Side-chain substitutions in a nanobody directed at YceD

The target is the large ribosomal RNA subunit accumulation protein YceD from Pseudomonadota: MSGGLPTSIDPIWLADQETHLSGTIPLKRMTRLVAGCRSDAGEASVDLQFRSEPNGERRSVRGRIEASVETTCERCLESMTLPLVAEIDMVIVTPEQVSVMDEHEDLLVAEGPMVLSELAENELILAMPMIPMHPLDKCPASELLKEQGIEKEKGQDGAKAESPFAKLAELKRSDR

The starting binder is a 112-residue nanobody: EVQLVESGGGLVQAGGSLRLSCVASGITISDLSMAWYRQPPGNERDWVATIYGDYARYADSVKGRFTVSRDNAKNTLYLQMNSLEPEDTATYYCWDMDNDIWGQGTLVTVSS

Here is the predicted structure of the unmutated complex.
């Protein structure tokens, strides 16, 4: 039990009870999310509403998972605090049901209990921007570029085109 | 100290029945979320059943044959297994989901 949330959940049970989960999970438990980050301090907030249609035909979860991570700005290479927001809107199914579901639905496949922090971590990873950068007016590199008269077009365009996170994030979003 | 101890395993013929027990000490189980898992020989641990208060859920492979229940007076979780099949052969574990505590397991062998 951490931050008022269970470690493991049963999404089908939660949907049948129409449970609202609200609380926090330490980022230290999200090792994949923070592996490229400068710190694992802090928490993710989780706010999920589980529902079941009256006839029991459709189970769903909607809500939001949020965190701030300490990462590296791809423009100036200094640390930055990056807010992440994952909007959740998924249909909860068993493995048996996957083959009969609409291919355009975002699915949460559940049979037995699953680890809540892994679910939240997956969604936060998908919310990661392709190229993390400070806002231009708050980036240390902006002051250097202004002082030297360097063309701001070079600095901005080059950084975006080369980030491997841009391709990964784009692919993950299209698979939702 | 919180402990979970499973018992009731053994050798049984296909079609037979067994009742497994999981006795808890150091904690009261009446309000806990608890589960049964099983690990077939050479395989990973598979979910069998979960109980939340009076609500229970079962894996499809055991639905209709297995029943999870608890006796709060004896602080014991049960798994009643009927119509056993050779595929039910496994070490069965009980799990306190709220405190993340596992029992040591009890071996069930179902012969053809």
């Amino acid at each position: 039990m951490s931050g008022g949330l269970p470690t493991s959940i049963d999404p089908i049970w939660l949907a049948d009870q129409e449970t609202h989960l609200s609380g926090t999970i330490p980022l230290k438990r999200m090792t994949r999310l923070v592996a490229g980050c400068r710190s694992d301090a802090g928490e993710a907030s989780v706010d999920l509403q589980f529902r079941s249609e009256p006839n029991g035909e459709r189970r769903s979860v909607r809500g939001r998972i949020e965190a701030s991570v300490e990462t590296t700005c791809e423009r100036c290479l200094e640390s930055m605090t990056l807010p992440l927001v994952a909007e959740i809107d998924m249909v909860i199914v068993t493995p048996e049901q996957v083959s009969v579901m609409d291919e355009h639905e975002d699915l949460l496949v559940a049979e037995g209990p699953m680890v809540l922090s892994e679910l939240a971590e997956n969604e936060l990873i998908l919310a990661m921007p392709m190229i993390p950068m400070h806002p231009l007016d708050k980036c240390p590199a902006s002051e250097l570029l202004k002082e030297q008269g360097i063309e701001k077009e070079k600095g901005q365009d080059g950084a975006k085109a080369e980030s491997p996170f841009a391709k990964l994030a784009e692919l993950k979003r299209s698979d939702r | 100290e919180v402990q979970l101890v499973e018992s009731g395993g053994g050798l049984v013929q296909a079609g037979g029945s067994l009742r497994l027990s999981c006795v808890a000490s150091g904690i009261t189980i009446s309000d806990l979320s608890m589960a049964w898992y099983r690990q077939p020989p050479g395989n990973e641990r598979d979910w069998v059943a979960t109980i939340y208060g009076d609500y229970a859920r079962y894996a499809d492979s055991v639905k209709g044959r297995f029943t999870v229940s608890r006796d709060n007076a004896k602080n014991t979780l049960y798994l009643q297994m009927n119509s056993l099949e050779p595929e039910d052969t496994a070490t069965y574990y009980c799990w306190d989901m709220d405190n993340d505590i596992w029992g040591q397991g009890t071996l069930v062998t179902v012969s053809s």

The target site comprises an N-terminal loop (Met1 and Pro6 to Asp10), helical residues Ile12, Trp13 and Gln17, and a second loop, Glu111 to Pro113. Numbering is sequential along each chain rather than by an antibody scheme. Substituted residues always belong to the binder, and their contact partners to the target. All structures and binding effects are computed and would need experimental confirmation.

Variant 1 changes Tyr55 to Phe and Arg57 to Lys in CDR2 of the starting design, the initial running best. Tyr55 rests against target Trp13. Arg57 lies against Asp10 and Ile12, forms a salt bridge with Asp10 and hydrogen-bonds to the Glu111 backbone. The variant greatly underperforms in silico, with no reliable binding pose. Lysine keeps the charge but may be unable to serve both polar partners as a guanidinium group can.

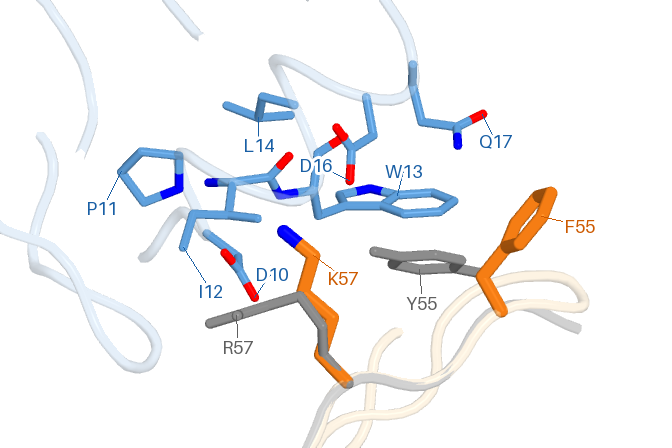
Arg57 to Lys and Tyr55 to Phe, overlaid on the earlier pose near Asp10, Ile12 and Trp13, with old side chains gray, new ones orange and target residues blue. Only one of the repeated predictions is pictured each time, with dashes for its possible hydrogen bonds; the text follows the consensus of the predictions, so the two can differ.

Variant 2 takes Arg57 to Ser, away from its Asp10 salt bridge, and Met97 to Tyr, where CDR3 touches target Pro113. Predicted affinity is much lower, and the complex is poorly defined. Serine lacks arginine's reach and charge, though the bulkier tyrosine may contribute.

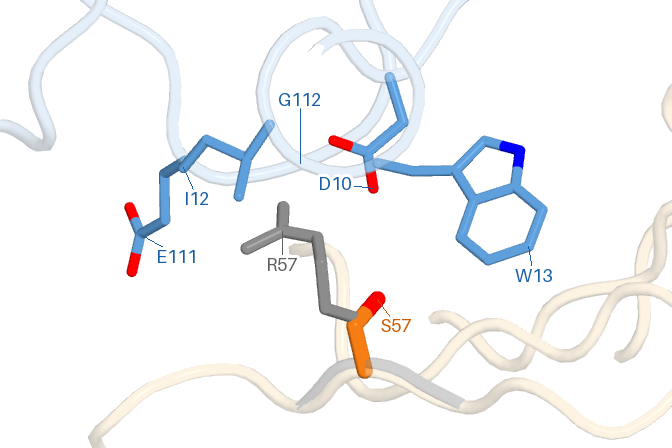
Arg57 to Ser, overlaid on the earlier pose near Asp10, Ile12 and Glu111.

Variant 3 combines Tyr52 to Phe with Ala59 to Asp in CDR2. Tyr52 lies against target Asp10 and Trp13, while Ala59 grazes Glu111. The pair is computed to be strongly unfavorable. Phe52 keeps both partners and CDR3 gains contacts with Thr7 and Ser8, but Asp59 places a negative charge beside Glu111, suggesting repulsion.

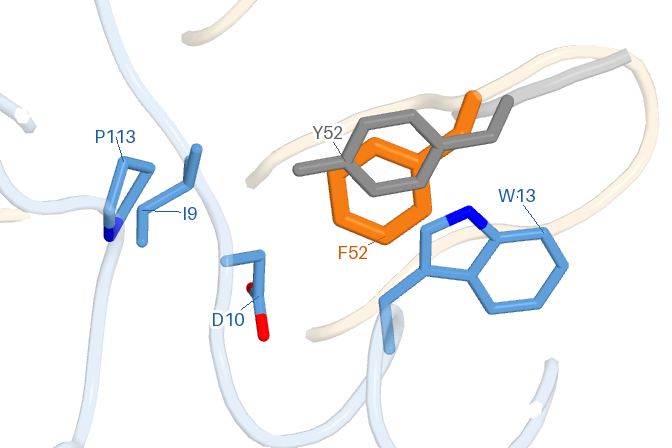
Tyr52 to Phe beside Asp10 and Trp13.

Variant 4 carries Tyr52 to Lys, Tyr55 to His and Arg57 to Asn, altering three side chains that cover target Asp10 and Trp13. It is predicted to be highly deleterious. No dependable pose emerges, plausibly because aromatic packing and the salt bridge are disturbed together.

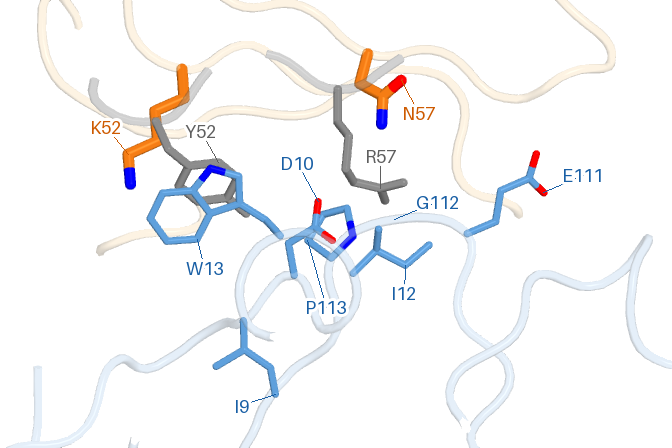
Arg57 to Asn and Tyr52 to Lys near Asp10, Ile12 and Trp13.

Variant 5 changes both tyrosines that touch target Trp13, Tyr52 to Arg and Tyr55 to Trp. It underperforms by a wide margin in silico. The binder's placement is uncertain although Arg57 remains, perhaps because the longer or bulkier replacements fit poorly around Trp13.

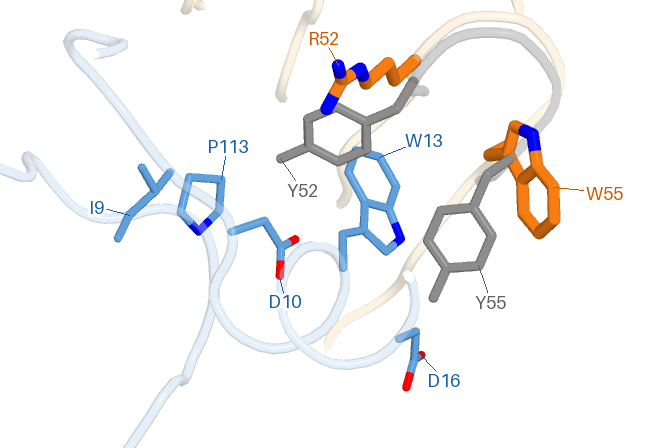
Tyr52 to Arg and Tyr55 to Trp near Asp10 and Trp13.

Variant 6 pairs Tyr52 to Arg with Arg57 to Gln, both at positions contacting target Asp10. Predicted affinity is far lower, with no trustworthy pose. An arginine at 52 apparently cannot stand in for the one at 57.

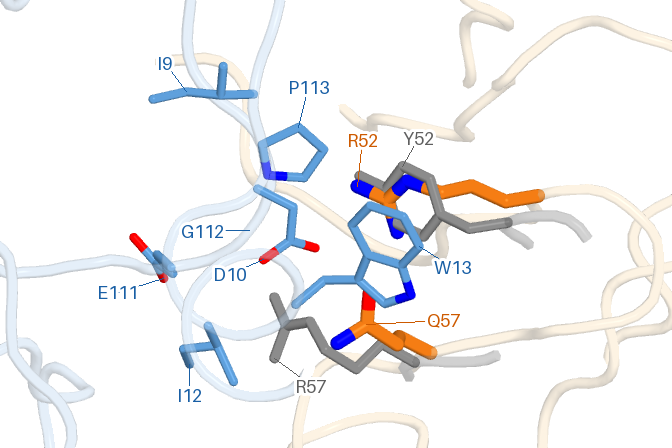
Arg57 to Gln and Tyr52 to Arg near Asp10, Trp13 and Glu111.

Variant 7 introduces Arg57 to Ile and Ala59 to Ser, where the former hydrogen-bonds to target Glu111 and the latter only brushes it. The combination is computed to be very unfavorable and yields no settled pose. Isoleucine could offer hydrophobic packing, but neither of arginine's polar interactions.

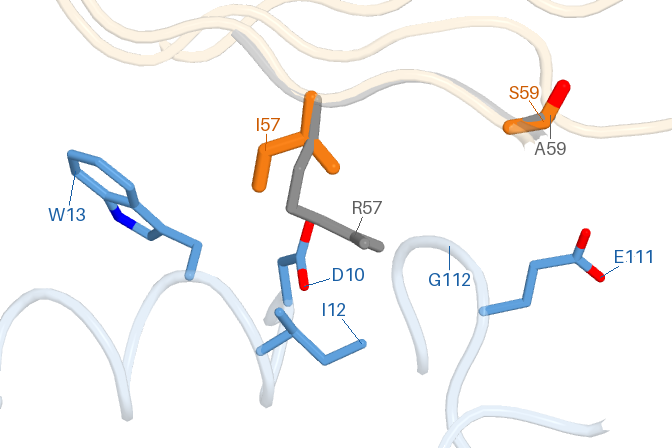
Arg57 to Ile and Ala59 to Ser, overlaid on the earlier pose near Asp10 and Glu111.

Variant 8 comprises Tyr55 to Phe, Ala59 to Lys and, in CDR3, Trp95 to Met. The original residues meet target Trp13, Glu111 (lightly) and Pro113, respectively. The variant outperforms in silico and becomes the running best. Phe55 stays on Trp13, Lys59 forms a salt bridge with Glu111, and Met95 only grazes Ser8. Binder Met97 gains packing on Ile9, and Met97 and Asp98 add backbone hydrogen bonds to Ser8 and Met1. Charge complementarity and closer backbone pairing may both help, but no substitution is isolated. Phe55 is evidently tolerable, pointing to Lys57 as the liability in variant 1.

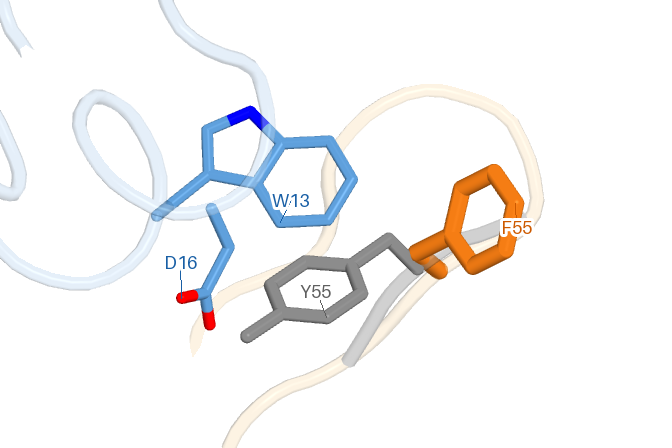
Tyr55 to Phe beside Trp13 and Asp16.

Variant 9 changes Tyr52 to Ser and, in CDR3, Asn99 to Phe and Asp100 to Lys. In the running best, Tyr52 touches target Trp13 and hydrogen-bonds to Asp10, Asn99 bonds to the Met1 backbone, and Asp100 rests on Thr7. The set is predicted to be strongly deleterious. Ser52 retains only Trp13, Phe99 skims Thr7, and Lys100 reaches Thr7 and Val115. Binder residues 98 and 99 both release Met1, and these losses, with that at Asp10, may outweigh the new packing.

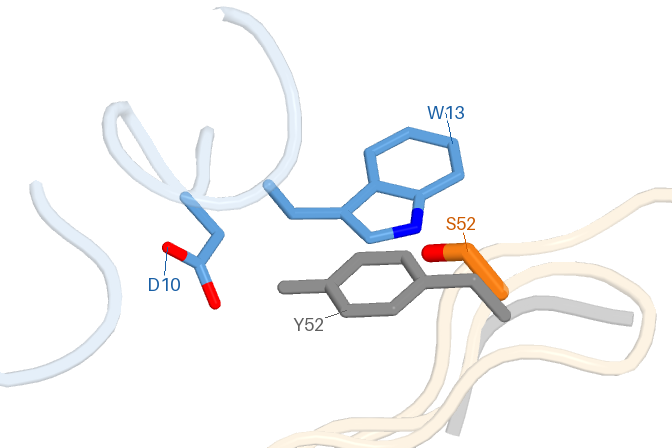
Tyr52 to Ser beside Asp10 and Trp13.

Variant 10 makes Asp98 to Phe and Asn99 to Leu. Both original residues hydrogen-bond to target Met1, and Asp98 also pairs with the Thr7 backbone. The effect is predicted to be neutral, so the running best stands. Phe98 keeps the Thr7 bonds and covers Gly4, Leu5 and Pro6, while Leu99 hardly engages. Added packing may offset the lost Met1 bonds.

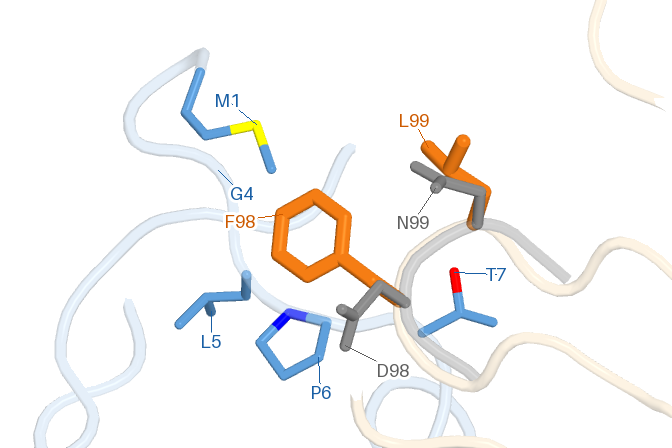
Asp98 to Phe and Asn99 to Leu alongside Met1 and Gly4 to Thr7.

Variant 11 joins Tyr52 to Gly with Asp98 to Asn, removing the ring against target Asp10 and Trp13 and the charge beside Met1 and Thr7. Predicted affinity is much higher, and this becomes the running best. Gly52 makes little contact, but binder Thr50 now hydrogen-bonds to Asp10 and framework Tyr37 meets Pro113. Asn98 keeps the backbone bonds and rests on Pro6. Removing the ring may let the surfaces settle closer, although serine brought no gain in variant 9 and Asn98 could share the credit.

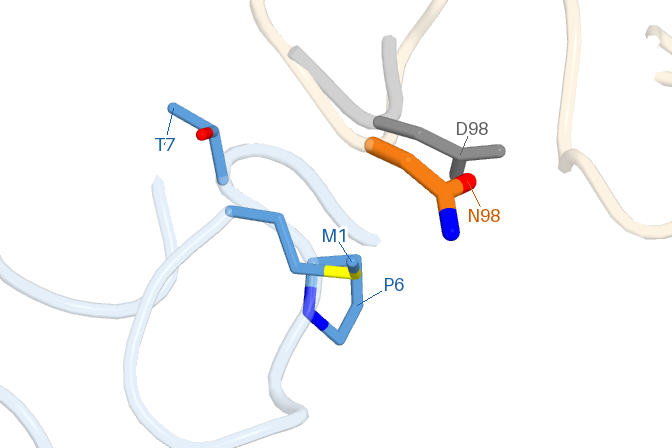
Asp98 to Asn beside Met1, Pro6 and Thr7.

Variant 12 carries Thr50 to Ile in CDR2, Asn98 to Asp and Asn99 to Ile. Thr50 hydrogen-bonds to target Asp10 and touches Trp13, and both asparagines bond to Met1. It underperforms in silico. Ile50 contacts Asp10, Gly112 and Pro113 but has no hydroxyl to donate. The Met1 bonds disappear, and binder Phe55 and Arg57 lose some helix contacts. The missing hydrogen bonds are a plausible cause.

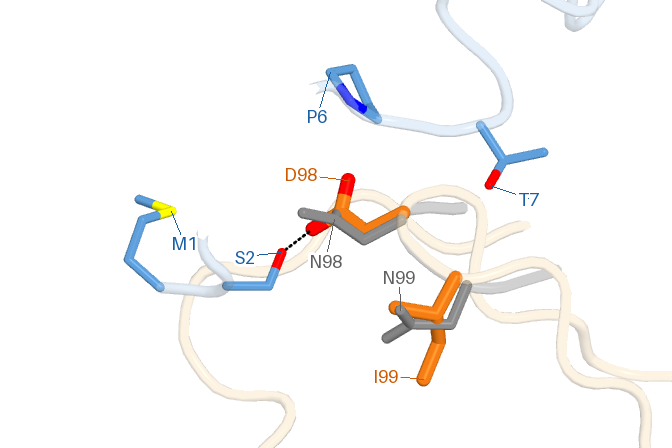
Asn98 to Asp and Asn99 to Ile near Met1 and Thr7.

Variant 13 combines Gly53 to Arg in CDR2, Arg57 to Glu and Asn99 to Leu. Gly53 grazes target Trp13, Arg57 pairs with Asp10, and Asn99 bonds to Met1. These changes are computed to be highly unfavorable, leaving the pose unresolved. Since Leu99 was tolerated in variant 10, the likeliest cause is charge reversal beside Asp10.

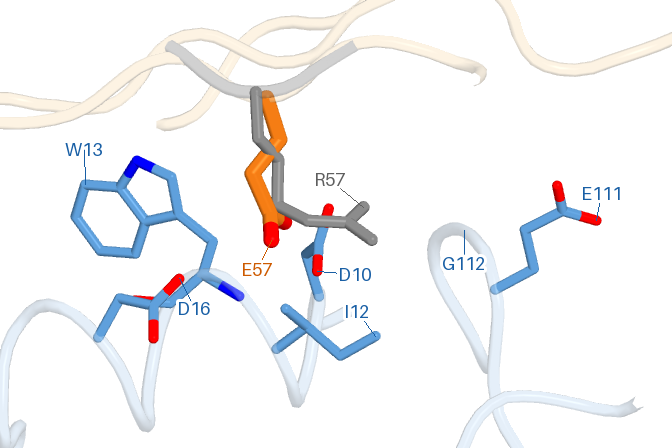
Arg57 to Glu, overlaid on the earlier pose near Asp10 and Glu111.

Variant 14 takes Gly53 to Asp, Phe55 to Tyr and Lys59 to Ala. Gly53 brushes target Trp13, Phe55 lies on Trp13 and Gln17 with a backbone hydrogen bond to Trp13, and Lys59 pairs with Glu111. Predicted affinity is markedly lower. Asp53 and Ala59 find no stable partner, Tyr55 keeps only its Trp13 packing, and binder Thr50 and Tyr37 release Asp10 and Pro113. Losing the salt bridge while adding negative charge probably suits this acidic site poorly.

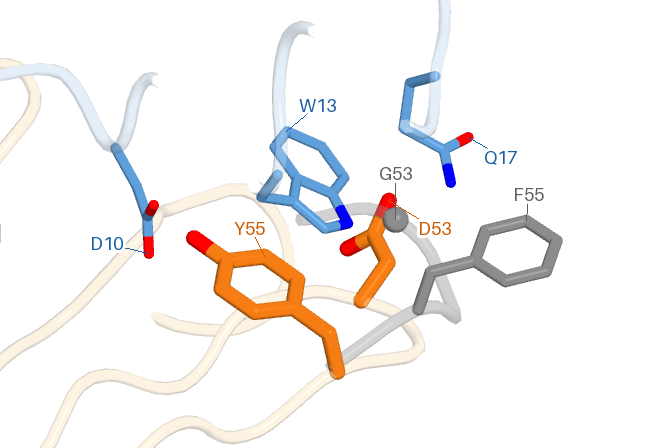
Phe55 to Tyr and Gly53 to Asp near Asp10, Trp13 and Gln17.

Variant 15 changes Asn98 to Phe and Asp100 to Gly, where the former contacts target Met1, Pro6 and Thr7 and the latter Thr7. Predicted affinity is essentially unchanged, and the running best is retained. Phe98 again trades Met1 for packing on Gly4 to Pro6 while holding the Thr7 backbone. Gly100 makes scant contact, suggesting that the aspartate contributes little.

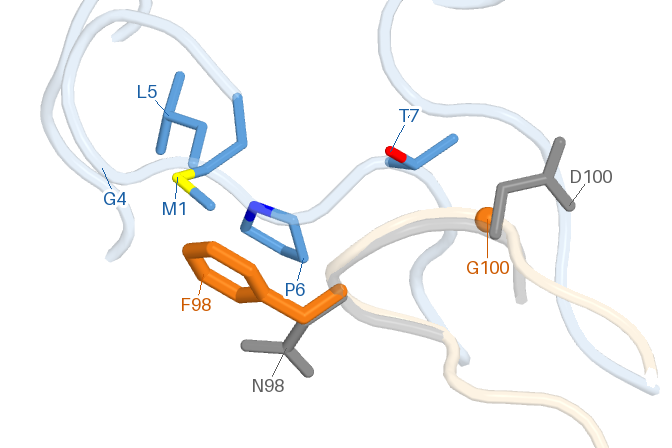
Asn98 to Phe and Asp100 to Gly alongside Met1 and Gly4 to Thr7.

Variant 16 comprises Phe55 to Leu, Lys59 to Gln and Asp100 to Gly, replacing contacts with target Trp13 and Gln17, Glu111, and Thr7, respectively. It is predicted to be severely deleterious, and no credible pose is found. Gly100 was tolerated in variant 15, which implicates the lost ring, the lost charge, or both.

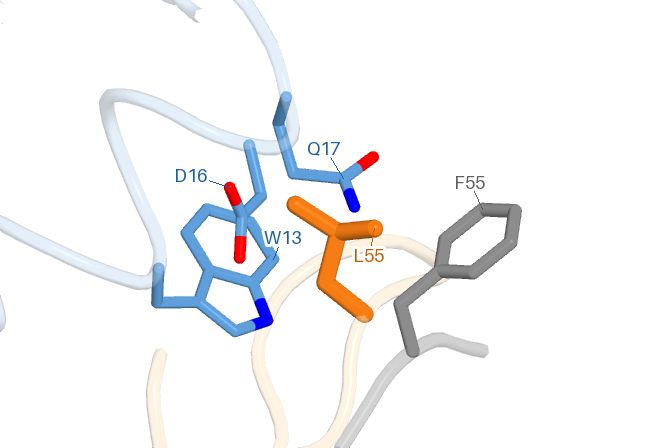
Phe55 to Leu, overlaid on the earlier pose near Trp13 and Gln17.

The best design overall is variant 11, which carries Gly52, Phe55, Lys59, Met95 and Asn98 and far outperforms the start in silico, with a confidently modelled interface: EVQLVESGGGLVQAGGSLRLSCVASGITISDLSMAWYRQPPGNERDWVATIGGDFARYKDSVKGRFTVSRDNAKNTLYLQMNSLEPEDTATYYCMDMNNDIWGQGTLVTVSS

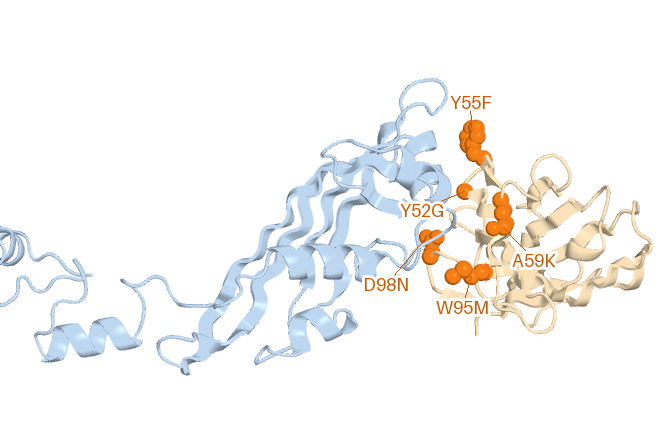
The final complex, with the target pale blue, the binder pale orange and side chains that differ from the start as orange spheres.

The predictions favor a binder that meets the target's acidic residues with Arg57 at Asp10 and Lys59 at Glu111. They also favor phenylalanine at 55 against Trp13 and Gln17, and glycine at 52 together with a Thr50 hydroxyl at Asp10. Framework Tyr37 and Trp47 cover Pro113, while Met97 and Asn98 pair backbone to backbone with the target's N-terminal loop. Positions 98 to 100 appear more permissive, accepting Phe98 with either Leu99 or Gly100. Best avoided is any replacement of Arg57, since every variant lacking it loses a reliable pose. The predictions also discourage acidic residues at 53 or 59 and long basic ones at 52, although these were seen only alongside other substitutions.